Mutating a nanobody against a metal dependent phosphohydrolase

Target, the metal dependent phosphohydrolase of Thermanaerovibrio acidaminovorans: MNLQTSTPELDQSPWGAWRQSDPFRRYPVMWLLDGNTRLHSIRVMGIAVRIGRAAGLEGPRLETLSTAALLHDVGKVKVPEGVLLKGGVLNDHEKAMIQRHPVHSAEILSSEGFDPEVVEAVRHHHERFDGRGYPDGLSGNRIPLLSRIIALADSFDAMTSHRPYRRAMGVSQALGEIWHHRGDQFDPMLAELFVALFDERPLEGIPCDPHVPHRDLMHSVRVHREAC

Starting nanobody, numbered sequentially along the chain: QVQLQESGGGLVQPGGSLRLSCAASGSGGRIMIMGWYRQDPGKGRELVALILRNGGIRYAGSVKGRFTISRDNAKNTVYLEMSSLKPEDTAVYYCNAARISPSYDLEQFWGQGTQVTVSS

The predicted pose of the binder on its target:
């Protein structure tokens, strides 16, 4: 799933500058990633910037978030291809190899001279709000704000993206998963904000019409699944 | 630094209506997120309704169609119009607000709570 459809929002505000600069020219390391990982990274950047803007980030802080989100998976270049592309269940050793990619991302970006805030954001993008994530087991507000935003965007894209052997979860279902994991996996306030950004169904007294936000990756849907 | 002043709770019969309001005052930046949570005795706080500065809204399923959240950005005030009230709506209702702090973290503020009692 690339930049299809939810169309005007992806073209307009958050990524106008990167389209003019071509992120693959600006960040050559991106060419080492497979095509699916590159497209995932672009979508995560778009989603993360929407979250950050709604939370009140602007100017240079949005640009820092955009850069960190785009580059969050760059460390996957150091994961052996046989492990990264494996179609079946990973054993514990293989999982541990993949779980190093945030550290690899941070190392690559640090060696390339990126702002420390970008480096820290990518390093911690798999921390869990409850402290059960990796690499450092940070919890709560000790996790960098930008990492907490990227974690939401990354998880949402992973749930809503099609794979050859696995169908994407619908937007309403993915939002439900994010809601269910408020406070354990995700920052609860950011998760609530995210759901409110993409919630399609405002309310009772009005038929359960799809609420389709202007910039939205969301389809008409499931808010009304309980109320209608 | 941000202080939330709630009003509008009280005792009402089933089927009745109440309007809660909450004004945010204090120093500093724009409040991006405002909302209402409620807490029954012996339980954690649960979201009732949330409204973003850009207009995004989320309601709990149990209040959809009966409650309406709105905000006045100029006054930094959030409102909850509660209608068709049921005994299970009885709770302490808390105003909540959130913003990005000067130290670039997400800050939350809570009101003192206002009791809503729906009894026949």
């Amino acid at each position: 799933m690339n930049l299809q459809t939810s169309t005007p929002e992806l073209d307009q505000s958050p990524w106008g500058a990167w389209r003019q600069s071509d992120p693959f020219r600006r960040y050559p390391v991106m060419w080492l990633l497979d095509g699916n990982t590159r497209l995932h990274s672009i979508r995560v950047m778009g989603i993360a910037v929407r979250i950050g803007r709604a939370a009140g980030l602007e100017g240079p802080r949005l640009e820092t978030l955009s850069t960190a989100a785009l580059l969050h998976d760059v460390g996957k270049v150091k994961v052996p291809e046989g492990v990264l592309l494996k179609g079946g269940v990973l054993n514990d050793h293989e999982k541990a190899m993949i779980q190093r990619h945030p550290v690899h991302s941070a190392e690559i970006l640090s060696s390339e001279g990126f702002d420390p805030e970008v480096v820290e954001a990518v390093r911690h993008h798999h921390e869990r709000f409850d402290g059960r994530g990796y690499p450092d087991g940070l919890s709560g507000n000790r996790i960098p704000l930008l990492s907490r935003i990227i974690a939401l965007a990354d998880s949402f894209d992973a749930m809503t993206s099609h794979r050859p052997y696995r169908r994407a979860m619908g937007v309403s279902q993915a939002l439900g998963e994010i809601w269910h994991h408020r406070g354990d996996q995700f920052d609860p306030m950011l998760a609530e904000l995210f759901v409110a950004l993409f919630d399609e169904r405002p309310l009772e007294g009005i038929p359960c019409d799809p609420h389709v936000p202007h910039r939205d990756l969301m389809h008409s849907v499931r808010v009304h699944r309980e109320a209608c | 630094q941000v202080q939330l002043q709630e009003s509008g709770g009280g005792l009402v019969q089933p089927g009745g209506s109440l309007r809660l309001s909450c004004a945010a005052s204090g120093s500093g930046g724009r409040i991006m997120i405002m909302g209402w949570y409620r807490q029954d005795p012996g339980k954690g706080r649960e979201l009732v309704a949330l409204i973003l500065r850009n207009g995004g809204i989320r309601y709990a399923g149990s209040v959809k169609g009966r409650f309406t959240i709105s905000r006045d950005n100029a006054k930094n005030t959030v409102y909850l119009e509660m209608s068709s009230l049921k005994p299970e709506d009885t709770a302490v209702y808390y105003c909540n607000a959130a913003r990005i702090s000067p130290s670039y973290d997400l800050e939350q503020f809570w009101g003192q709570g206002t009791q809503v009692t729906v009894s026949s």

All structures and binding effects were computed rather than measured, and may be mistaken.

1. Candidate I57→M/Y59→M/I100→F — predicted effect: strongly unfavorable for binding. In the starting binder, I100 of CDR3 lay against target A55 and L57, while in CDR2, I57 only grazed the target and Y59 had no lasting contact. The mutant could not be placed reliably, so no single mutation could be blamed. The starting design remained the incumbent.

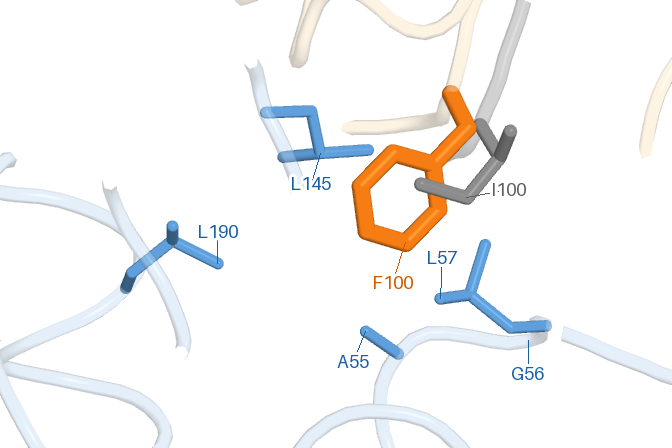
Binder I100→F near target A55, G56 and L57, with the old side chain gray, the new one orange and target residues blue. These views use one predicted model apiece and draw its polar contacts as dashes; a bond that most other predictions lack is treated as absent in the text.

2. With L50→M/R58→K/D105→S, the modelled association with the target seemed to deteriorate sharply. Binder L50 had rested on target E192, and binder R58 had covered target W179, V195 and A196 while forming a salt bridge with D199. Binder D105 had no steady partner. Lysine kept the charge but lacked arginine's flat guanidinium group, a possible cost, though no dependable complex emerged to show it.

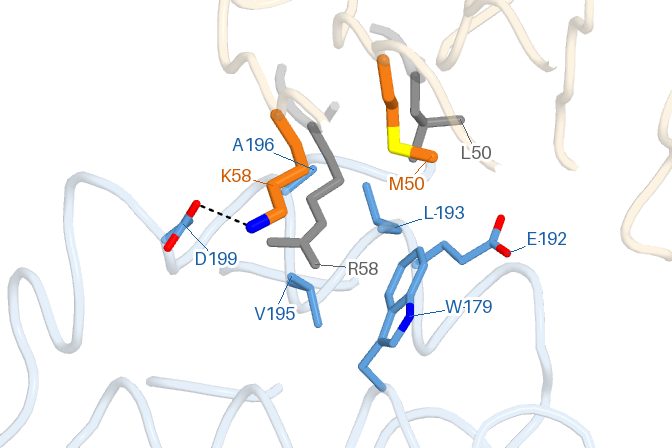
Binder L50→M/R58→K near target W179, E192 and D199.

3. Next to the incumbent, the I100→F variant was predicted to bind the target far worse. This mutation alone left the binder without a convincing placement. The site by target A55 and L57 probably suited an aliphatic side chain better than a bulky, rigid ring.

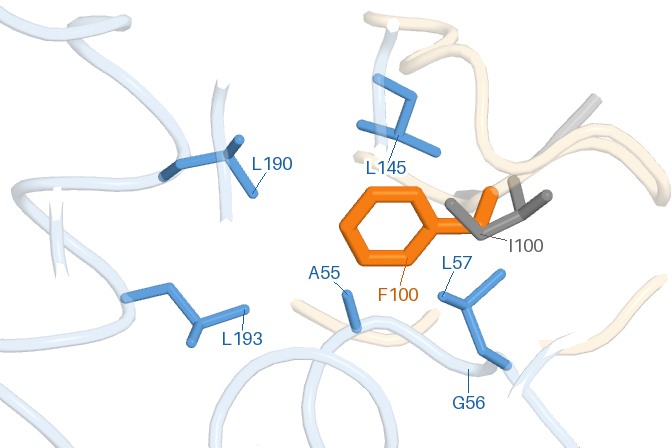
Binder I100→F, laid onto the earlier design's pose, near target A55 and L57.

4. What happened to predicted binding with N54→Q/G56→F was that it fell steeply. Binder N54 and G56, in CDR2, had only brushed target L197 and A196, respectively. Larger residues may have crowded this edge or altered the loop's shape, but the mutant's position was too uncertain to tell.

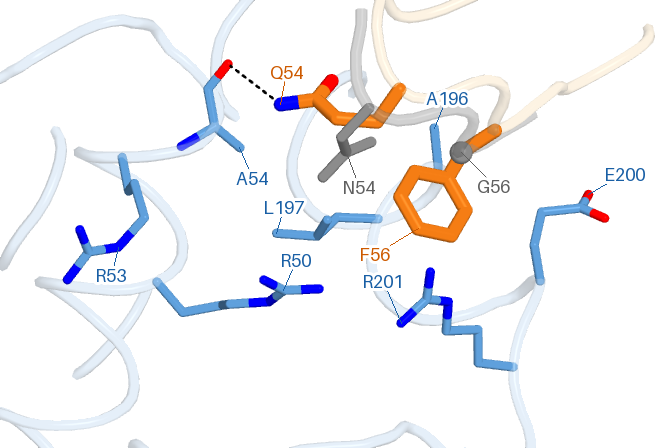
Binder N54→Q/G56→F near target A196 and L197.

5. The R30→N variant's computed affinity, compared with the incumbent's, was seemingly much lower. Binder R30, in CDR1, had formed a salt bridge with target E58. With the shorter, neutral asparagine, no reliable binding mode was found, suggesting that the charge pair helped anchor the loop.

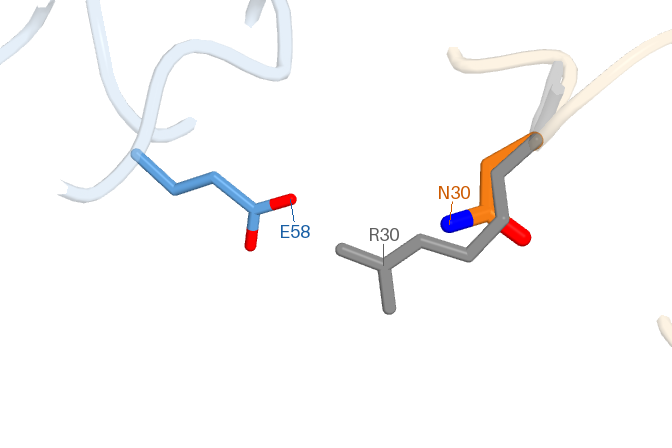
Binder R30→N near target E58.

6. Candidate L52→Y/Y104→D — predicted effect: highly unfavorable for binding. Binder L52, in CDR2, had nestled against the hydrophobic helical residues L193, A196 and L197 of the target, and binder Y104, in CDR3, had leaned on target R61. The new contacts could not be established, and either mutation might have been responsible.

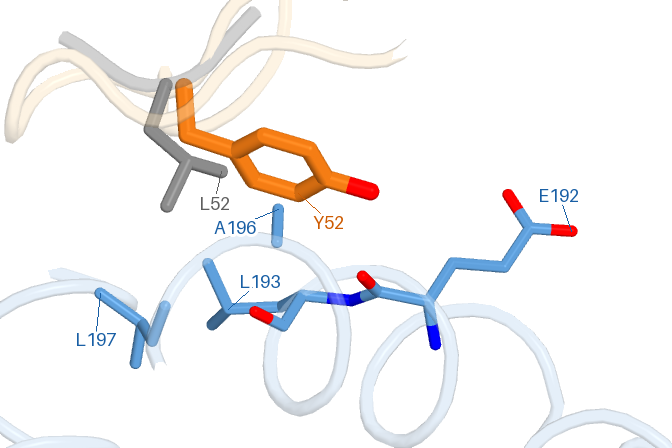
Binder L52→Y near target L193, A196 and L197.

7. With G56→S, the modelled association seemed to improve. Binder G56 had skimmed target A196, and serine also reached target L197, though both contacts were faint. They hardly explained the gain; perhaps a small side chain steadied CDR2 without crowding it. This candidate became the incumbent, carrying S56 forward.

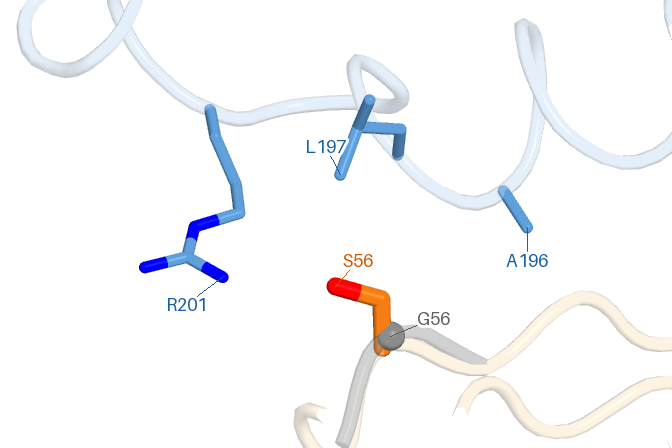
Binder G56→S near target A196, L197 and R201.

8. Next to the new incumbent, the R30→K/M32→V variant was expected to bind much worse. Binder K30 preserved the salt bridge to target E58. Binder M32, also in CDR1, had spanned target A55 and G56, whereas valine reached only A55, and framework L47 of the binder lost contact with target E192. Valine's shorter reach was a plausible cause, but was not tested alone.

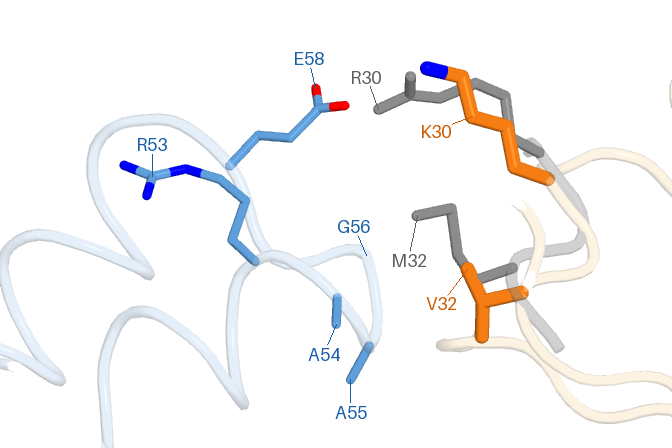
Binder R30→K/M32→V near target A55, G56 and E58.

9. What happened to computed binding with M32→V/Q108→R was that it went down. In the binder's CDR3, R108 kept glutamine's contact with target M189 and added a salt bridge to E192, while binder L106 gained target L145. However, valine again missed target G56, and binder I33, L47 and R58 parted from target M189, E192 and W179, respectively. The lost packing apparently outweighed the gains.

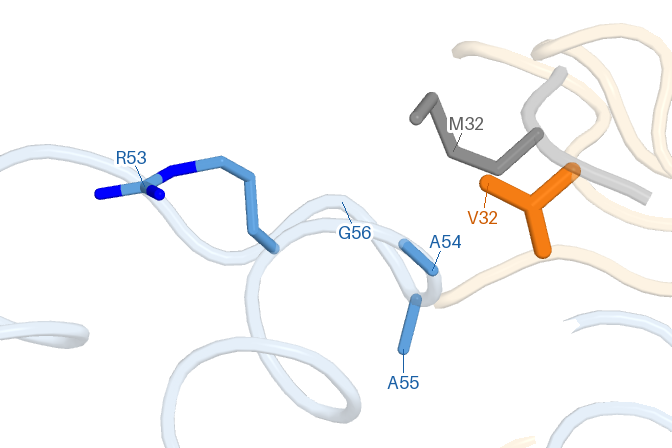
Binder M32→V near target A55 and G56.

10. Seemingly, the R58→H variant's predicted affinity was about the same as the incumbent's. Histidine still lay against target W179, V195 and A196 but made no salt bridge to D199. That charge pair therefore looked dispensable when the packing was preserved. The incumbent stayed, keeping R58.

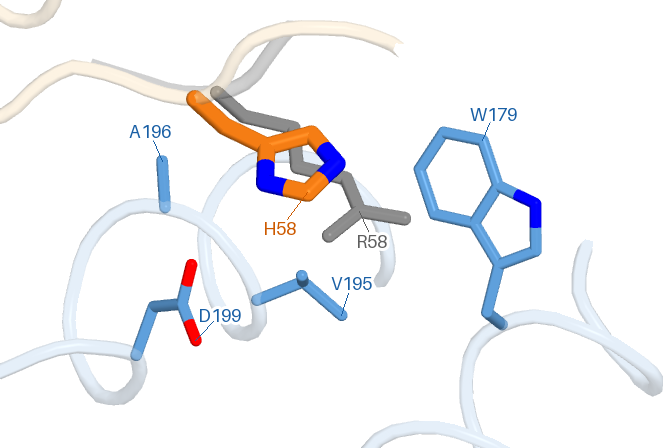
Binder R58→H near target W179, V195, A196 and D199.

11. Candidate R30→K/M32→V/I33→L — predicted effect: strongly unfavorable for binding. Binder K30 still paired with target E58, and binder L33 met target M189 and L193 as isoleucine had. Valine once more fell short of target G56, and binder L47 and R58 lost target E192 and W179, respectively. Suspicion of M32→V grew, although it had always come with other mutations.

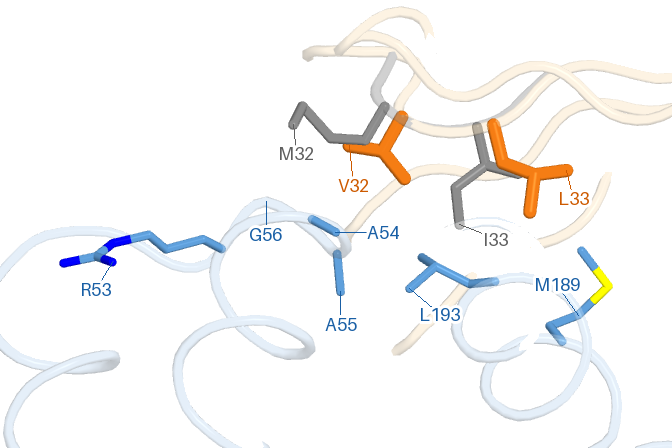
Binder M32→V/I33→L near target A55, G56, M189 and L193.

12. With L50→R/L52→V, the modelled association appeared to deteriorate greatly. Binder L50 had touched target E192, so arginine might have offered a salt bridge, yet no trustworthy complex formed. Arginine may have been too large for the site, or valine too short to replace binder L52 against target L193, A196 and L197.

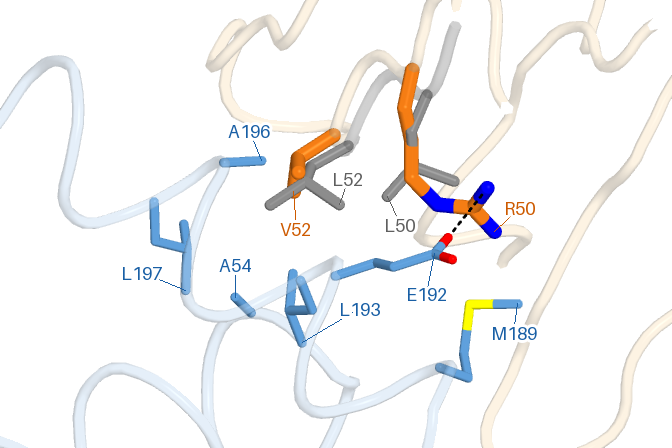
Binder L50→R/L52→V near target E192, L193, A196 and L197.

13. Beside the incumbent, the L52→M variant was predicted to bind far worse. Leucine's fit against target L193, A196 and L197 gave way to an uncertain placement. Since methionine was also hydrophobic and similar in size, this patch seemed to need leucine's branched shape as well as its nonpolar character.

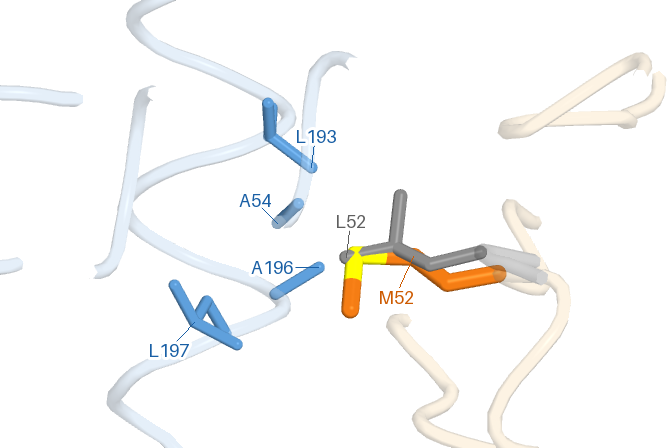
Binder L52→M near target L193, A196 and L197.

14. What happened to predicted binding with I100→L/Y104→G/Q108→R was that it went up. Binder L100 retained the incumbent's contacts with target G56 and L57 but left A55. Binder G104 gave up tyrosine's packing against target R61 while keeping the backbone hydrogen bond to it. Binder I33 lost target M189, but binder R108 stayed on it and added a salt bridge to target E192. That bridge may have driven the gain, though no candidate isolated it. All three mutations passed into the new incumbent.

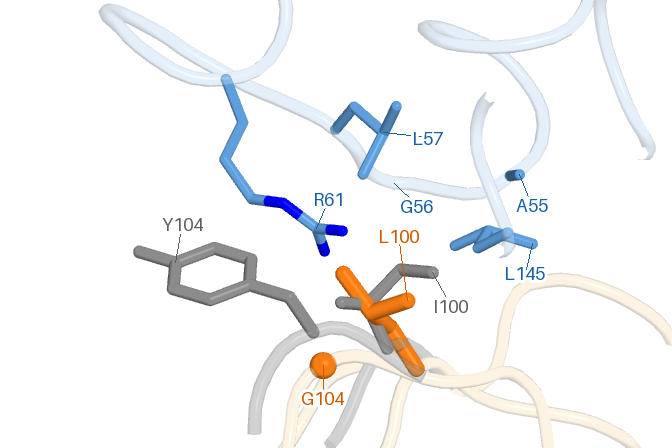
Binder I100→L/Y104→G near target G56, L57 and R61.

15. The L52→Y variant's computed affinity, compared with the incumbent's, was apparently much lower. Even without an accompanying mutation, tyrosine left the binder with no well-defined position. Its large ring and polar hydroxyl probably matched target L193, A196 and L197 poorly, reinforcing the preference for leucine.

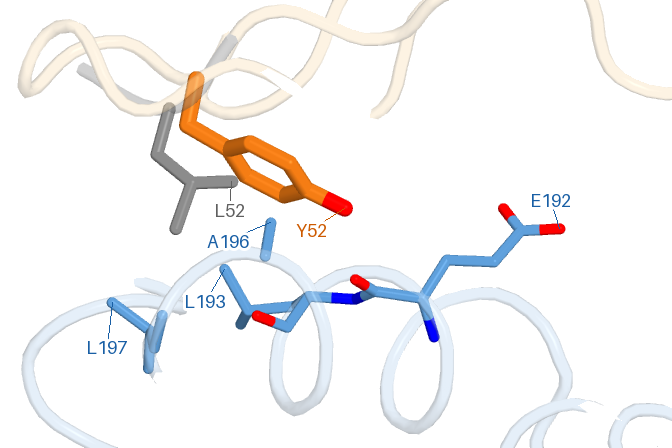
Binder L52→Y near target E192, L193, A196 and L197.

16. Candidate R30→K/A98→I — predicted effect: favorable for binding. Binder K30 maintained the salt bridge with target E58. In CDR3, binder A98 had scarcely reached target M189 in the incumbent, whereas isoleucine packed against it. Fuller hydrophobic contact was the likelier explanation, although the two mutations were not separated. Both were kept.

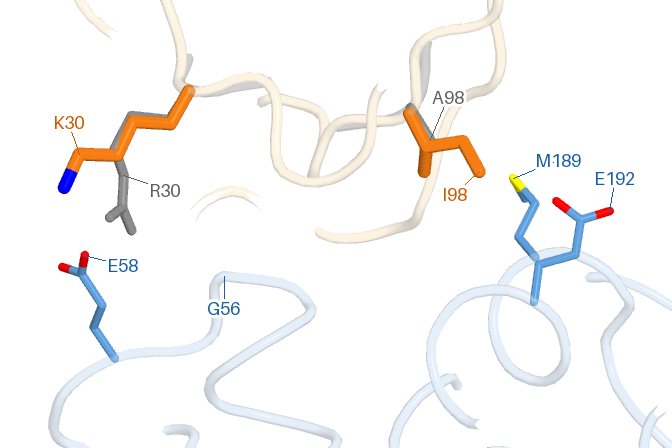
Binder R30→K/A98→I near target E58 and M189.

The best design was candidate 16, which carried R30→K/G56→S/A98→I/I100→L/Y104→G/Q108→R. It was predicted to bind far better than the starting nanobody, with a confidently modelled interface.

Final sequence: QVQLQESGGGLVQPGGSLRLSCAASGSGGKIMIMGWYRQDPGKGRELVALILRNGSIRYAGSVKGRFTISRDNAKNTVYLEMSSLKPEDTAVYYCNAIRLSPSGDLERFWGQGTQVTVSS

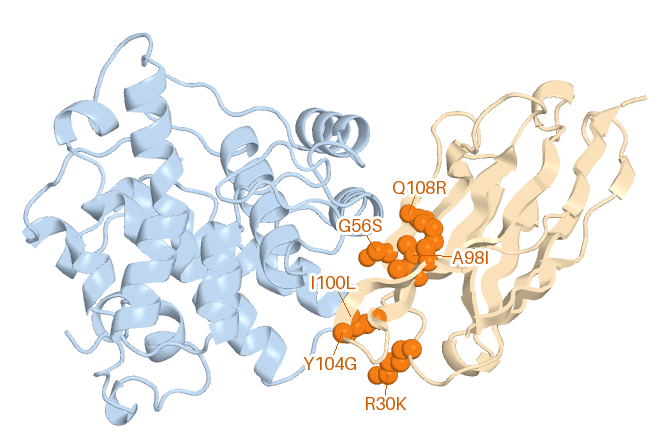
The whole final complex, with the target pale blue, the binder pale orange and side chains that differ from the start as orange spheres.

Overall, the predictions favored closely fitted aliphatic side chains over the target's helical surface from M189 to L197. Binder L52 was the clearest requirement, with binder I33, L50, I98 and L106 covering the same surface. Nearby, binder L47 met target W179, and binder Y37 hydrogen-bonded to target E192. Against target A55, G56 and L57, the preferred binder residues were methionine at 32 and leucine or isoleucine at 100.

Around this core, the predictions favored complementary charges: lysine or arginine at binder 30 for target E58, and probably arginine at binder 108 for target E192. Binder D105 also paired with target R148 in the final model. Within the binder, serine was preferred at 56, arginine or histidine served at 58, and glycine appeared sufficient at 104, where the backbone held target R61.

The binder mutations to avoid, by these predictions, were methionine or tyrosine at 52, phenylalanine at 100 and neutral asparagine at 30. Valine at 32 or 52, phenylalanine at 56 and replacements of L50 were also suspect, but were seen only in combinations.